A binder at this site must cover exposed aromatic and aliphatic side chains while accommodating the acidic and basic groups around them. Burying a nonpolar surface pays, but burying a charge without a partner costs. The target is subunit D of archaeal formylmethanofuran dehydrogenase, possibly a single domain of it, and the binder is a nanobody. All structures and binding outcomes here are predictions, with no measurements behind them.

Target sequence: MRVTIVTFRDIFQSEVQEVDRFGEDYRRMSAVVFLDKSDAAKAGIKDGSNVLVESDNGRVVVVARISDDAHPGLAFMPNSPWSNRLVPAETDDTRIPSYKSISATVSVTDDKVPTVEDLLRELVS

Starting nanobody: QLQLVESGGGLVQAGGSMRLSCAASRNFVLYTMGWHRQAPGKQRELVAKIYLTLTKYADSVKGRFTISRDNTKNTVYLQMNSLKVEDTAVYYCAAVSQINGEDYWGQGTQVTVSS

Predicted structure:
Amino acid sequence: MRVTIVTFRDIFQSEVQEVDRFGEDYRRMSAVVFLDKSDAAKAGIKDGSNVLVESDNGRVVVVARISDDAHPGLAFMPNSPWSNRLVPAETDDTRIPSYKSISATVSVTDDKVPTVEDLLRELVS
Amino acid sequence: QLQLVESGGGLVQAGGSMRLSCAASRNFVLYTMGWHRQAPGKQRELVAKIYLTLTKYADSVKGRFTISRDNTKNTVYLQMNSLKVEDTAVYYCAAVSQINGEDYWGQGTQVTVSS
Repeated sequence: MRVTIVTFRDIFQSEVQEVDRFGEDYRRMSAVVFLDKSDAAKAGIKDGSNVLVESDNGRVVVVARISDDAHPGLAFMPNSPWSNRLVPAETDDTRIPSYKSISATVSVTDDKVPTVEDLLRELVS
Repeated sequence: QLQLVESGGGLVQAGGSMRLSCAASRNFVLYTMGWHRQAPGKQRELVAKIYLTLTKYADSVKGRFTISRDNTKNTVYLQMNSLKVEDTAVYYCAAVSQINGEDYWGQGTQVTVSS
């Protein structure tokens, strides 16, 4: 299923900065994609399912959440180490002050959501 | 437009318990949901908030109040135990959008704790 993903800055994240960025709480907040209900239904994606997100620049496994604020063809992800796997490593788009727009496919997977350590290991390798 | 309607307030004796409910007009998974309160002559203060699985509480209510959510009913709860007279206030449900930072407020529900 192809969607446009808009990334956003997590407002609650500033209040949980005491949370270890290598911890499970940070991963649960950050390794997510918010999908439209009709898009998720067409792709067989249930709320809480692991999904593979693929762009021209990379791929990442995250948890899907269904949101009434998403729309058909439009999804949301927080800015994070996970969503950064979907964009060029060096790109700084100064014309989009708080989000990036990413064309990607989303599909159900049995694969596990990576830890921050997993993501860092893949960059070095 | 997200609409919030509080219920469950009323009169309760000190040491008692009460549960507030906040019904949202739509799914709020992309919102920080919270409870605030305002006592007469005082500024509105945060009581508790929740986003996804994470919660935060004011120090004055920790261990006594619990915020929770039921996403299937689009409802947020505040369970208030061991109530004190100083908990007397109008309690407001609030939602803050993670996407654009806009906030939405209910009209409030009165909680009165008698000694």

Numbering runs sequentially along each chain, not by an antibody scheme. Substitutions are always in the binder, and target residues are marked as such. Each variant is compared with the parent sequence, the best design so far.

## Variant 1

L30 in CDR1 rests on target F8, F34 and S67, while K49 in CDR2 touches target F12 and pairs with E15. What does L30R+K49Q do?

Result: By the model, binding is far less likely, and no reliable pose emerges. Charge in an aromatic patch and loss of a salt bridge could each be responsible.

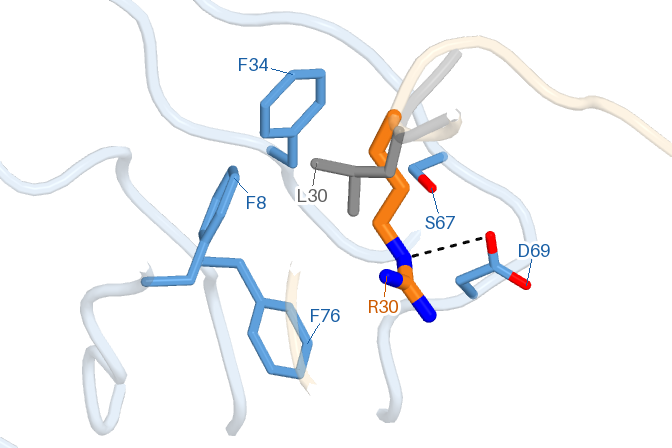
L30R beside target F8, F34 and S67, with the old side chain gray, the new one orange and target residues blue. These views use one predicted model apiece and draw its polar contacts as dashes; the description keeps to bonds found in a majority of the models.

## Variant 2

S97 in CDR3 only grazes target I11. How does S97D fare?

Result: The model rates it less likely to bind. D97 finds no steady partner, and although binder R26 and N27 gain contacts, L30, T32 and L52 lose some. The cost may be indirect.

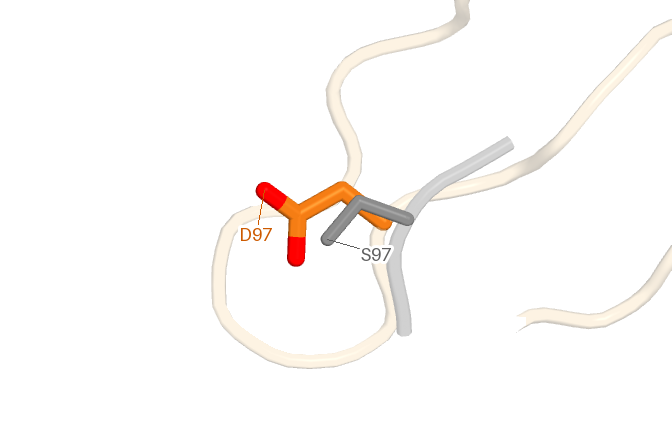
S97D, with no target residue near enough to draw.

## Variant 3

T32 touches target F12, and L54 lies against target F12, D25 and M29. What follows from T32M+L54M?

Result: This variant is far less likely to bind, by the model, and cannot be placed confidently. Longer side chains may crowd target F12.

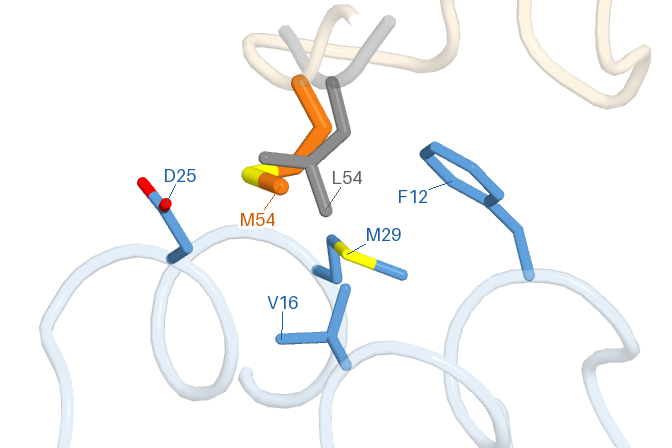
L54M near target F12, D25 and M29.

## Variant 4

T53 hydrogen-bonds to target R28, and neighbouring L54 covers target F12 and M29. What about T53R+L54Q?

Result: Predicted binding becomes far less likely, with no dependable pose. Arginine may repel target R28, and glutamine may suit the nonpolar surface poorly.

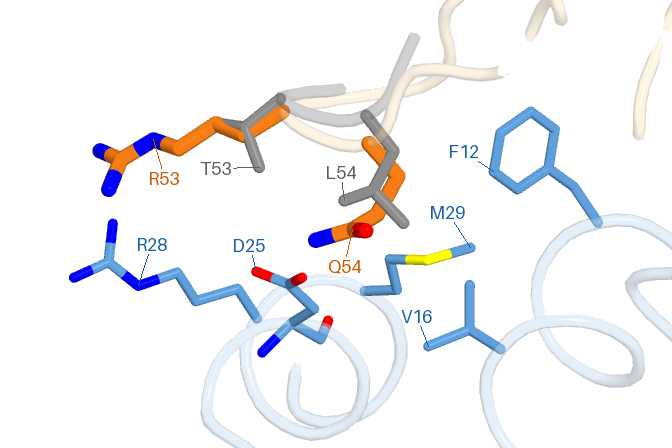
T53R+L54Q near target F12, R28 and M29.

## Variant 5

Neither T55 in CDR2 nor V96 in CDR3 touches the target steadily. Does T55I+V96T matter?

Result: The pair is more likely to bind, by the model, and joins the parent sequence. T96 now meets target I11, while I55 has no steady contact. Binder R26 and T53 gain packing on target D68 and R28, respectively. The added packing may help, but neither substitution is tested alone.

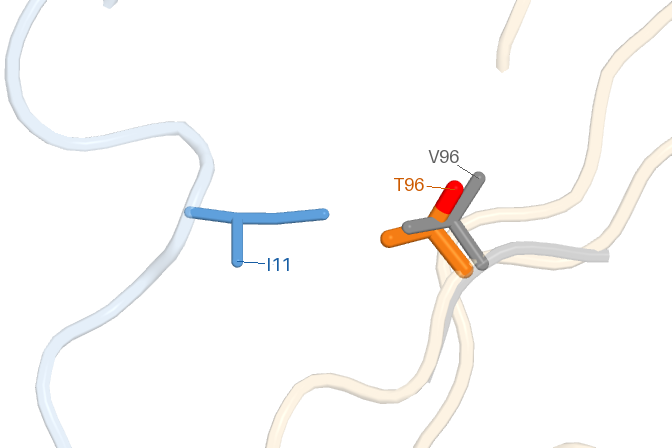
V96T beside target I11.

## Variant 6

Q98 touches target F8 and hydrogen-bonds to the backbone of target I11, while binder I99 meets target F76. How does Q98Y+I99L compare?

Result: The model finds binding far less likely and gives no trustworthy pose. Tyrosine's bulk or leucine's different branching may fit poorly.

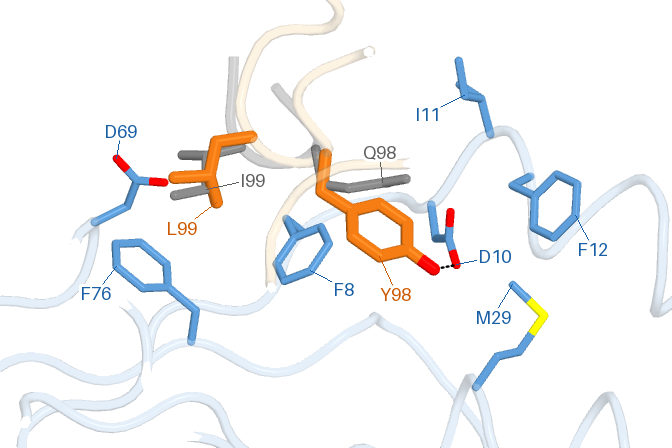
Q98Y+I99L near target F8, I11 and F76.

## Variant 7

R26 touches target D68 and forms a salt bridge with target D69. Binder V29 sits against target F34, R65 and S67. What does R26G+V29I do?

Result: Binding is far less likely in the model, and the pose is uncertain. Glycine removes the charge pair and may loosen CDR1, while isoleucine may crowd its neighbours.

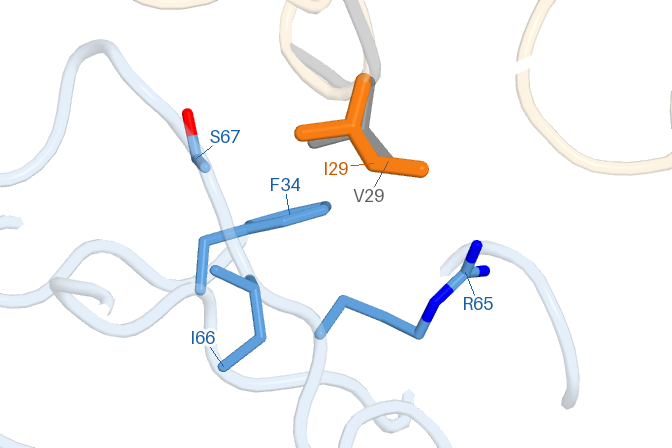
V29I near target F34, R65 and S67.

## Variant 8

Q98 contacts target F8 and the I11 backbone, and binder I99 contacts target F76. What happens with Q98I+I99L?

Result: The modelled chance of binding falls sharply. Both new residues touch target F8 and L99 keeps target F76, but binder L30 loses its hold on target F8. Competition for that ring may matter, and isoleucine cannot make glutamine's side-chain hydrogen bond.

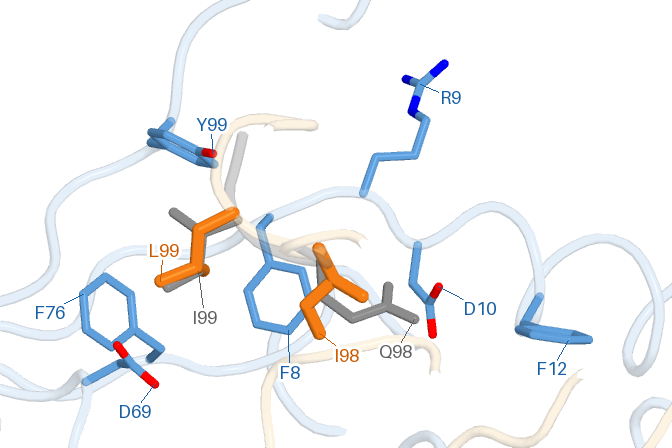
Q98I+I99L near target F8, D10 and F76.

## Variant 9

N27 hydrogen-bonds with target I66 and D68, and binder L54 covers target F12 and M29. How does N27R+L54I fare?

Result: It is far less likely to bind, by the model, with no settled pose. Losing asparagine's bond to the target backbone may hurt, as may the altered branching at 54.

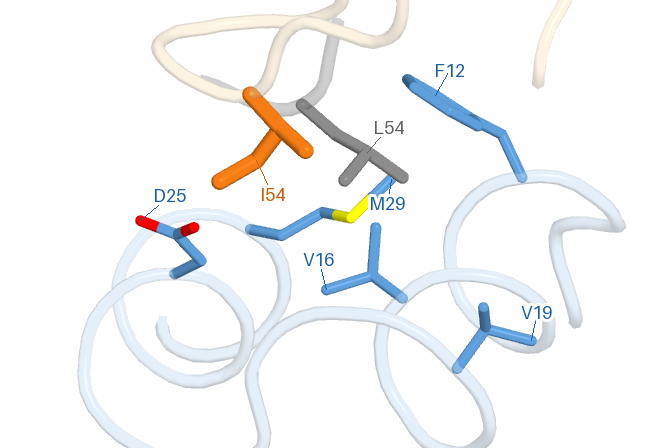
L54I near target F12, V16 and M29.

## Variant 10

Y51 in CDR2 leans on target F12. What is the effect of Y51A?

Result: The model makes binding far less likely. A51 still reaches target F12 and also M29, while binder Q98 loses its hydrogen bond to target I11. A methyl group probably cannot replace the surface an aromatic ring buries.

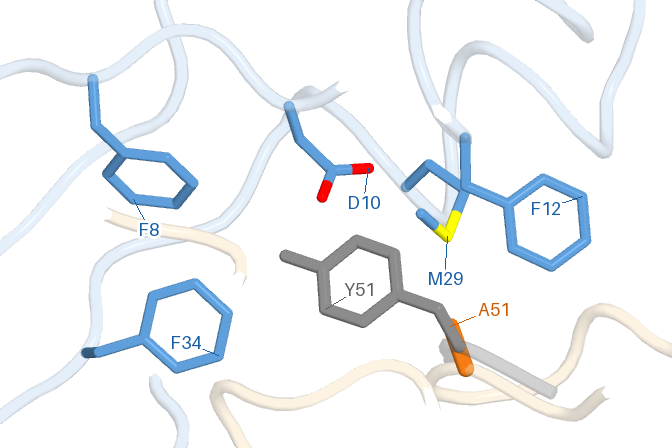
Y51A near target F12, M29 and F34.

## Variant 11

R26 pairs with target D69, and binder Y51 meets target F12. What comes of R26I+Y51D?

Result: Binding is predicted to be far less likely, and no convincing pose appears. The pair removes a salt bridge and probably puts a carboxylate against nonpolar surface.

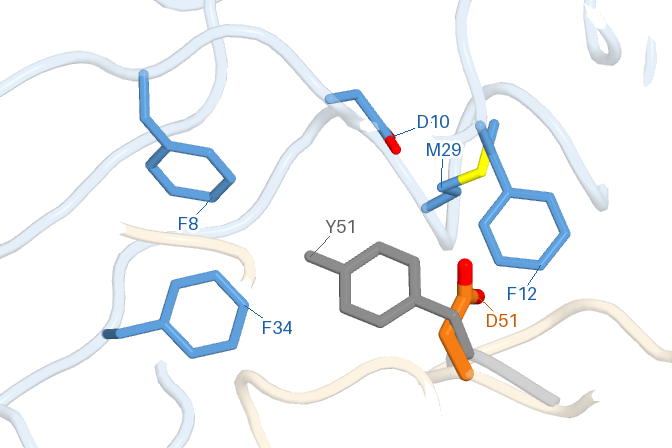
Y51D, overlaid on the parent's pose, near target F12, M29 and F34.

## Variant 12

Y51 touches target F12, and binder L52 lies on target M29 and F34. What does Y51W+L52I do?

Result: By the model, this variant is far less likely to bind. W51 adds contact with target F8 and a hydrogen bond to target D10, but I52 loses target F34. That loss may outweigh the gains, though the contacts alone do not settle it.

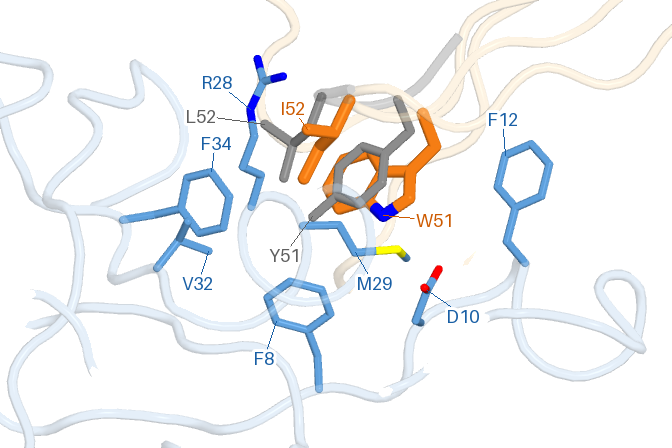
Y51W+L52I near target D10, F12, M29 and F34.

## Variant 13

L30 spans target F8, F34 and S67. How does L30G compare?

Result: The model judges binding less likely. G30 only brushes target F34, and binder N27 loses its bond to target I66, although V29 gains contacts nearby. Removing leucine probably leaves the aromatic patch underfilled.

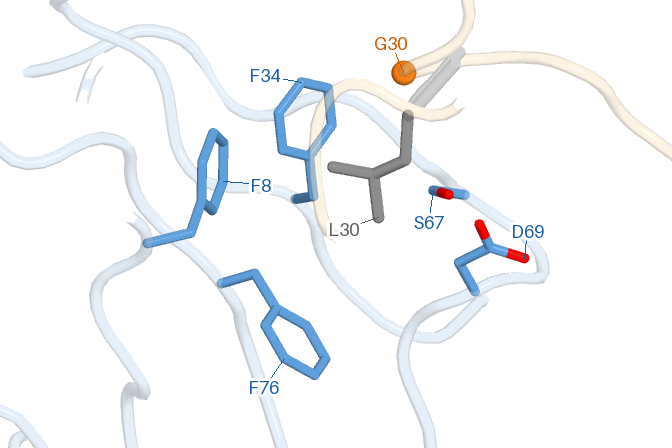
L30G near target F8, F34 and S67.

## Variant 14

N27 bonds with target I66 and D68, while binder L30 covers target F8, F34 and S67. What about N27H+L30Y?

Result: The predicted likelihood of binding drops steeply, leaving no reliable pose. The rings may be too bulky for this stretch of CDR1.

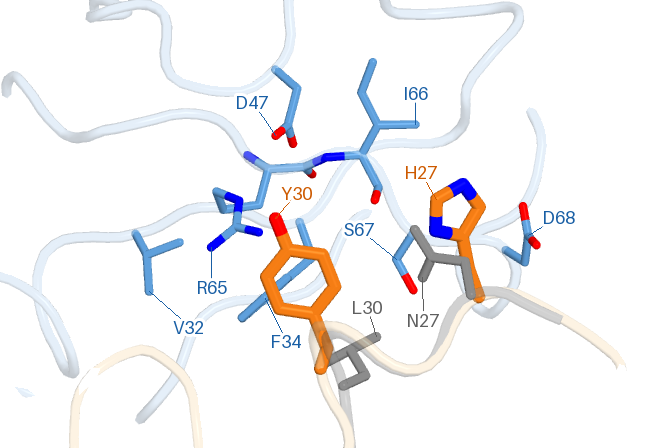
N27H+L30Y, overlaid on the parent's pose, near target F34, I66, S67 and D68.

## Variant 15

T53 rests against target R28, and binder L54 against target F12 and M29. What follows from T53D+L54V?

Result: Binding is more likely, by the model, and both substitutions enter the parent sequence. V54 contacts target F12, D25, R28 and M29. Binder Y51 gains target F34, and L52 gains target V32 and R65. D53 only grazes target R28, so closer seating of CDR2 seems a better explanation than a salt bridge, with neither substitution isolated.

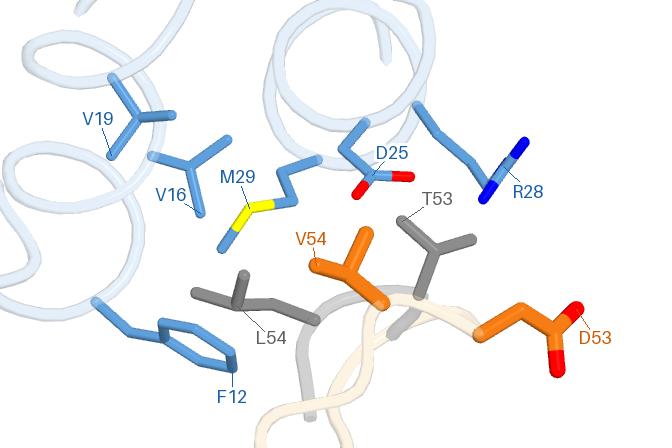
T53D+L54V near target F12, D25, R28 and M29.

## Variant 16

L30 meets target F8, F34 and S67, and binder L52 now touches target M29, V32, F34 and R65. How does L30F+L52D fare?

Result: The model rates it far less likely to bind. F30 reaches new neighbours but leaves target F8, and D52 trades its packing for a salt bridge with target R65. The charge pair probably cannot repay the lost nonpolar burial.

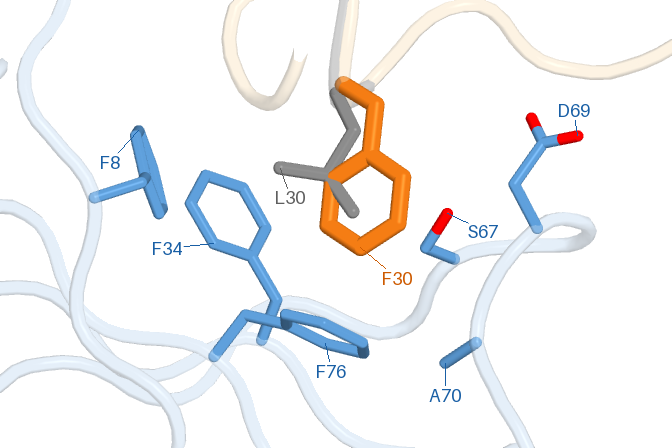
L30F near target F8, F34, A70 and F76.

## Variant 17

V54 sits among target F12, D25, R28 and M29. What does V54K do?

Result: Modelled binding becomes far less likely. K54 touches target D25 without forming a salt bridge. Binder D53 does form one with target R28, but binder Y51 and L52 lose their recently gained contacts. The long, charged chain may unseat CDR2.

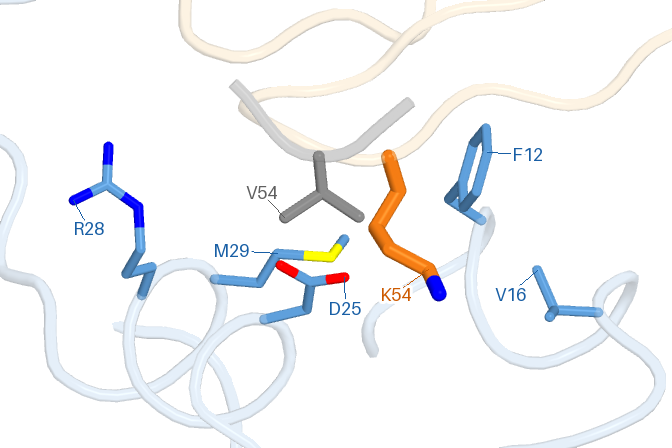
V54K near target F12, D25, R28 and M29.

## Variant 18

N27 hydrogen-bonds to the backbone of target I66 and D68. What happens with N27R alone?

Result: It is less likely to bind, by the model. R27 gains a salt bridge with target D68 but gives up the bonds to the target backbone and approaches the like charge of target K37. A short, neutral amide seems to fit better.

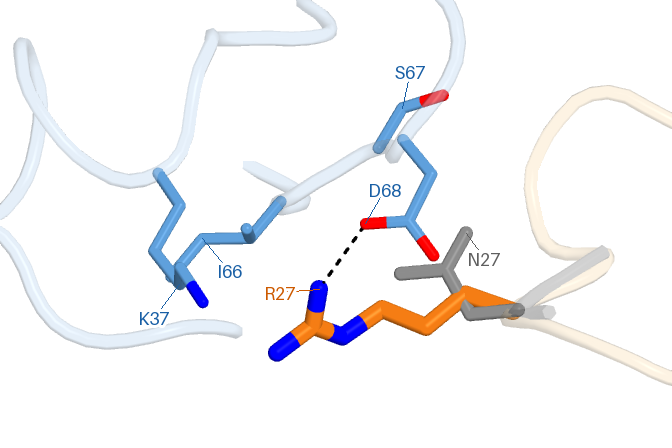
N27R near target K37, I66 and D68.

## Variant 19

Q98 now touches target F8 and D10, hydrogen-bonding to the latter. How does Q98G compare?

Result: The model finds it more likely to bind, and the substitution is kept. G98 only skims target F8, R9 and D10, while binder I99 gains contact with target F8. Glycine may give CDR3 room to settle, consistent with the poor showing of variants carrying bulky tyrosine or isoleucine here.

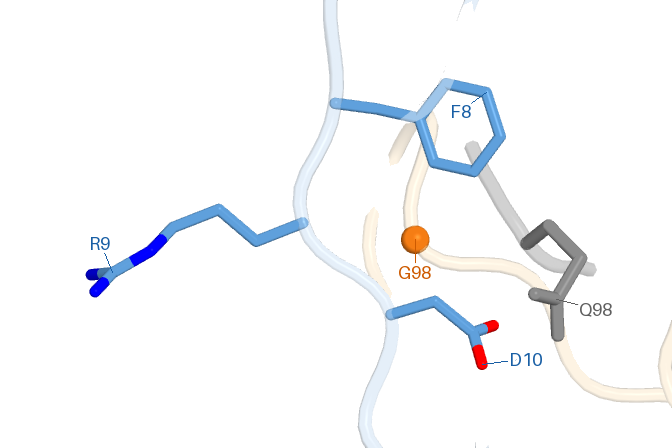
Q98G near target F8, R9 and D10.

## The resulting design

The best design overall is T53D+L54V+T55I+V96T+Q98G. By the model, it is far more likely to bind than the starting nanobody, and its interface is predicted with confidence.

Final sequence: QLQLVESGGGLVQAGGSMRLSCAASRNFVLYTMGWHRQAPGKQRELVAKIYLDVIKYADSVKGRFTISRDNTKNTVYLQMNSLKVEDTAVYYCAATSGINGEDYWGQGTQVTVSS

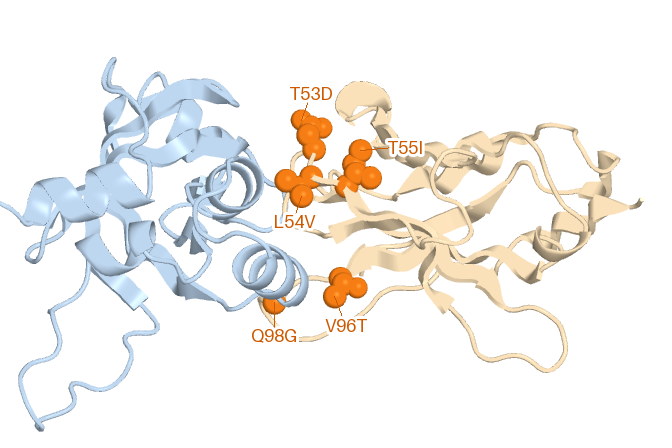
The whole final complex, with the target pale blue, the binder pale orange and side chains that differ from the start as orange spheres.

The predictions favor a nonpolar centre of closely fitted side chains. Binder V29, L30 and I99 together cover target F8, F34 and F76, while binder T32, Y51, L52 and V54 cover the patch around target F12 and M29. Among the residues tried, the preferred designs keep leucine at 30 and 52 and tyrosine at 51. They also carry compact valine at 54 alongside D53, the I55 and T96 pair, and glycine at 98.

At the rim, the predictions favor matched polar groups. Binder R26 and Y31 engage target D69, binder N27 bonds to the target backbone, and binder K49 and K56 pair with target E15.

The changes to avoid, by the model, are charge at binder positions 30, 51, 52 or 54, trimming 30 or 51 to a tiny residue, and larger rings at 30, 51 or 98, although much of this evidence comes from paired substitutions. A new salt bridge is not favored when it comes at the expense of nonpolar packing or hydrogen bonds to the target backbone.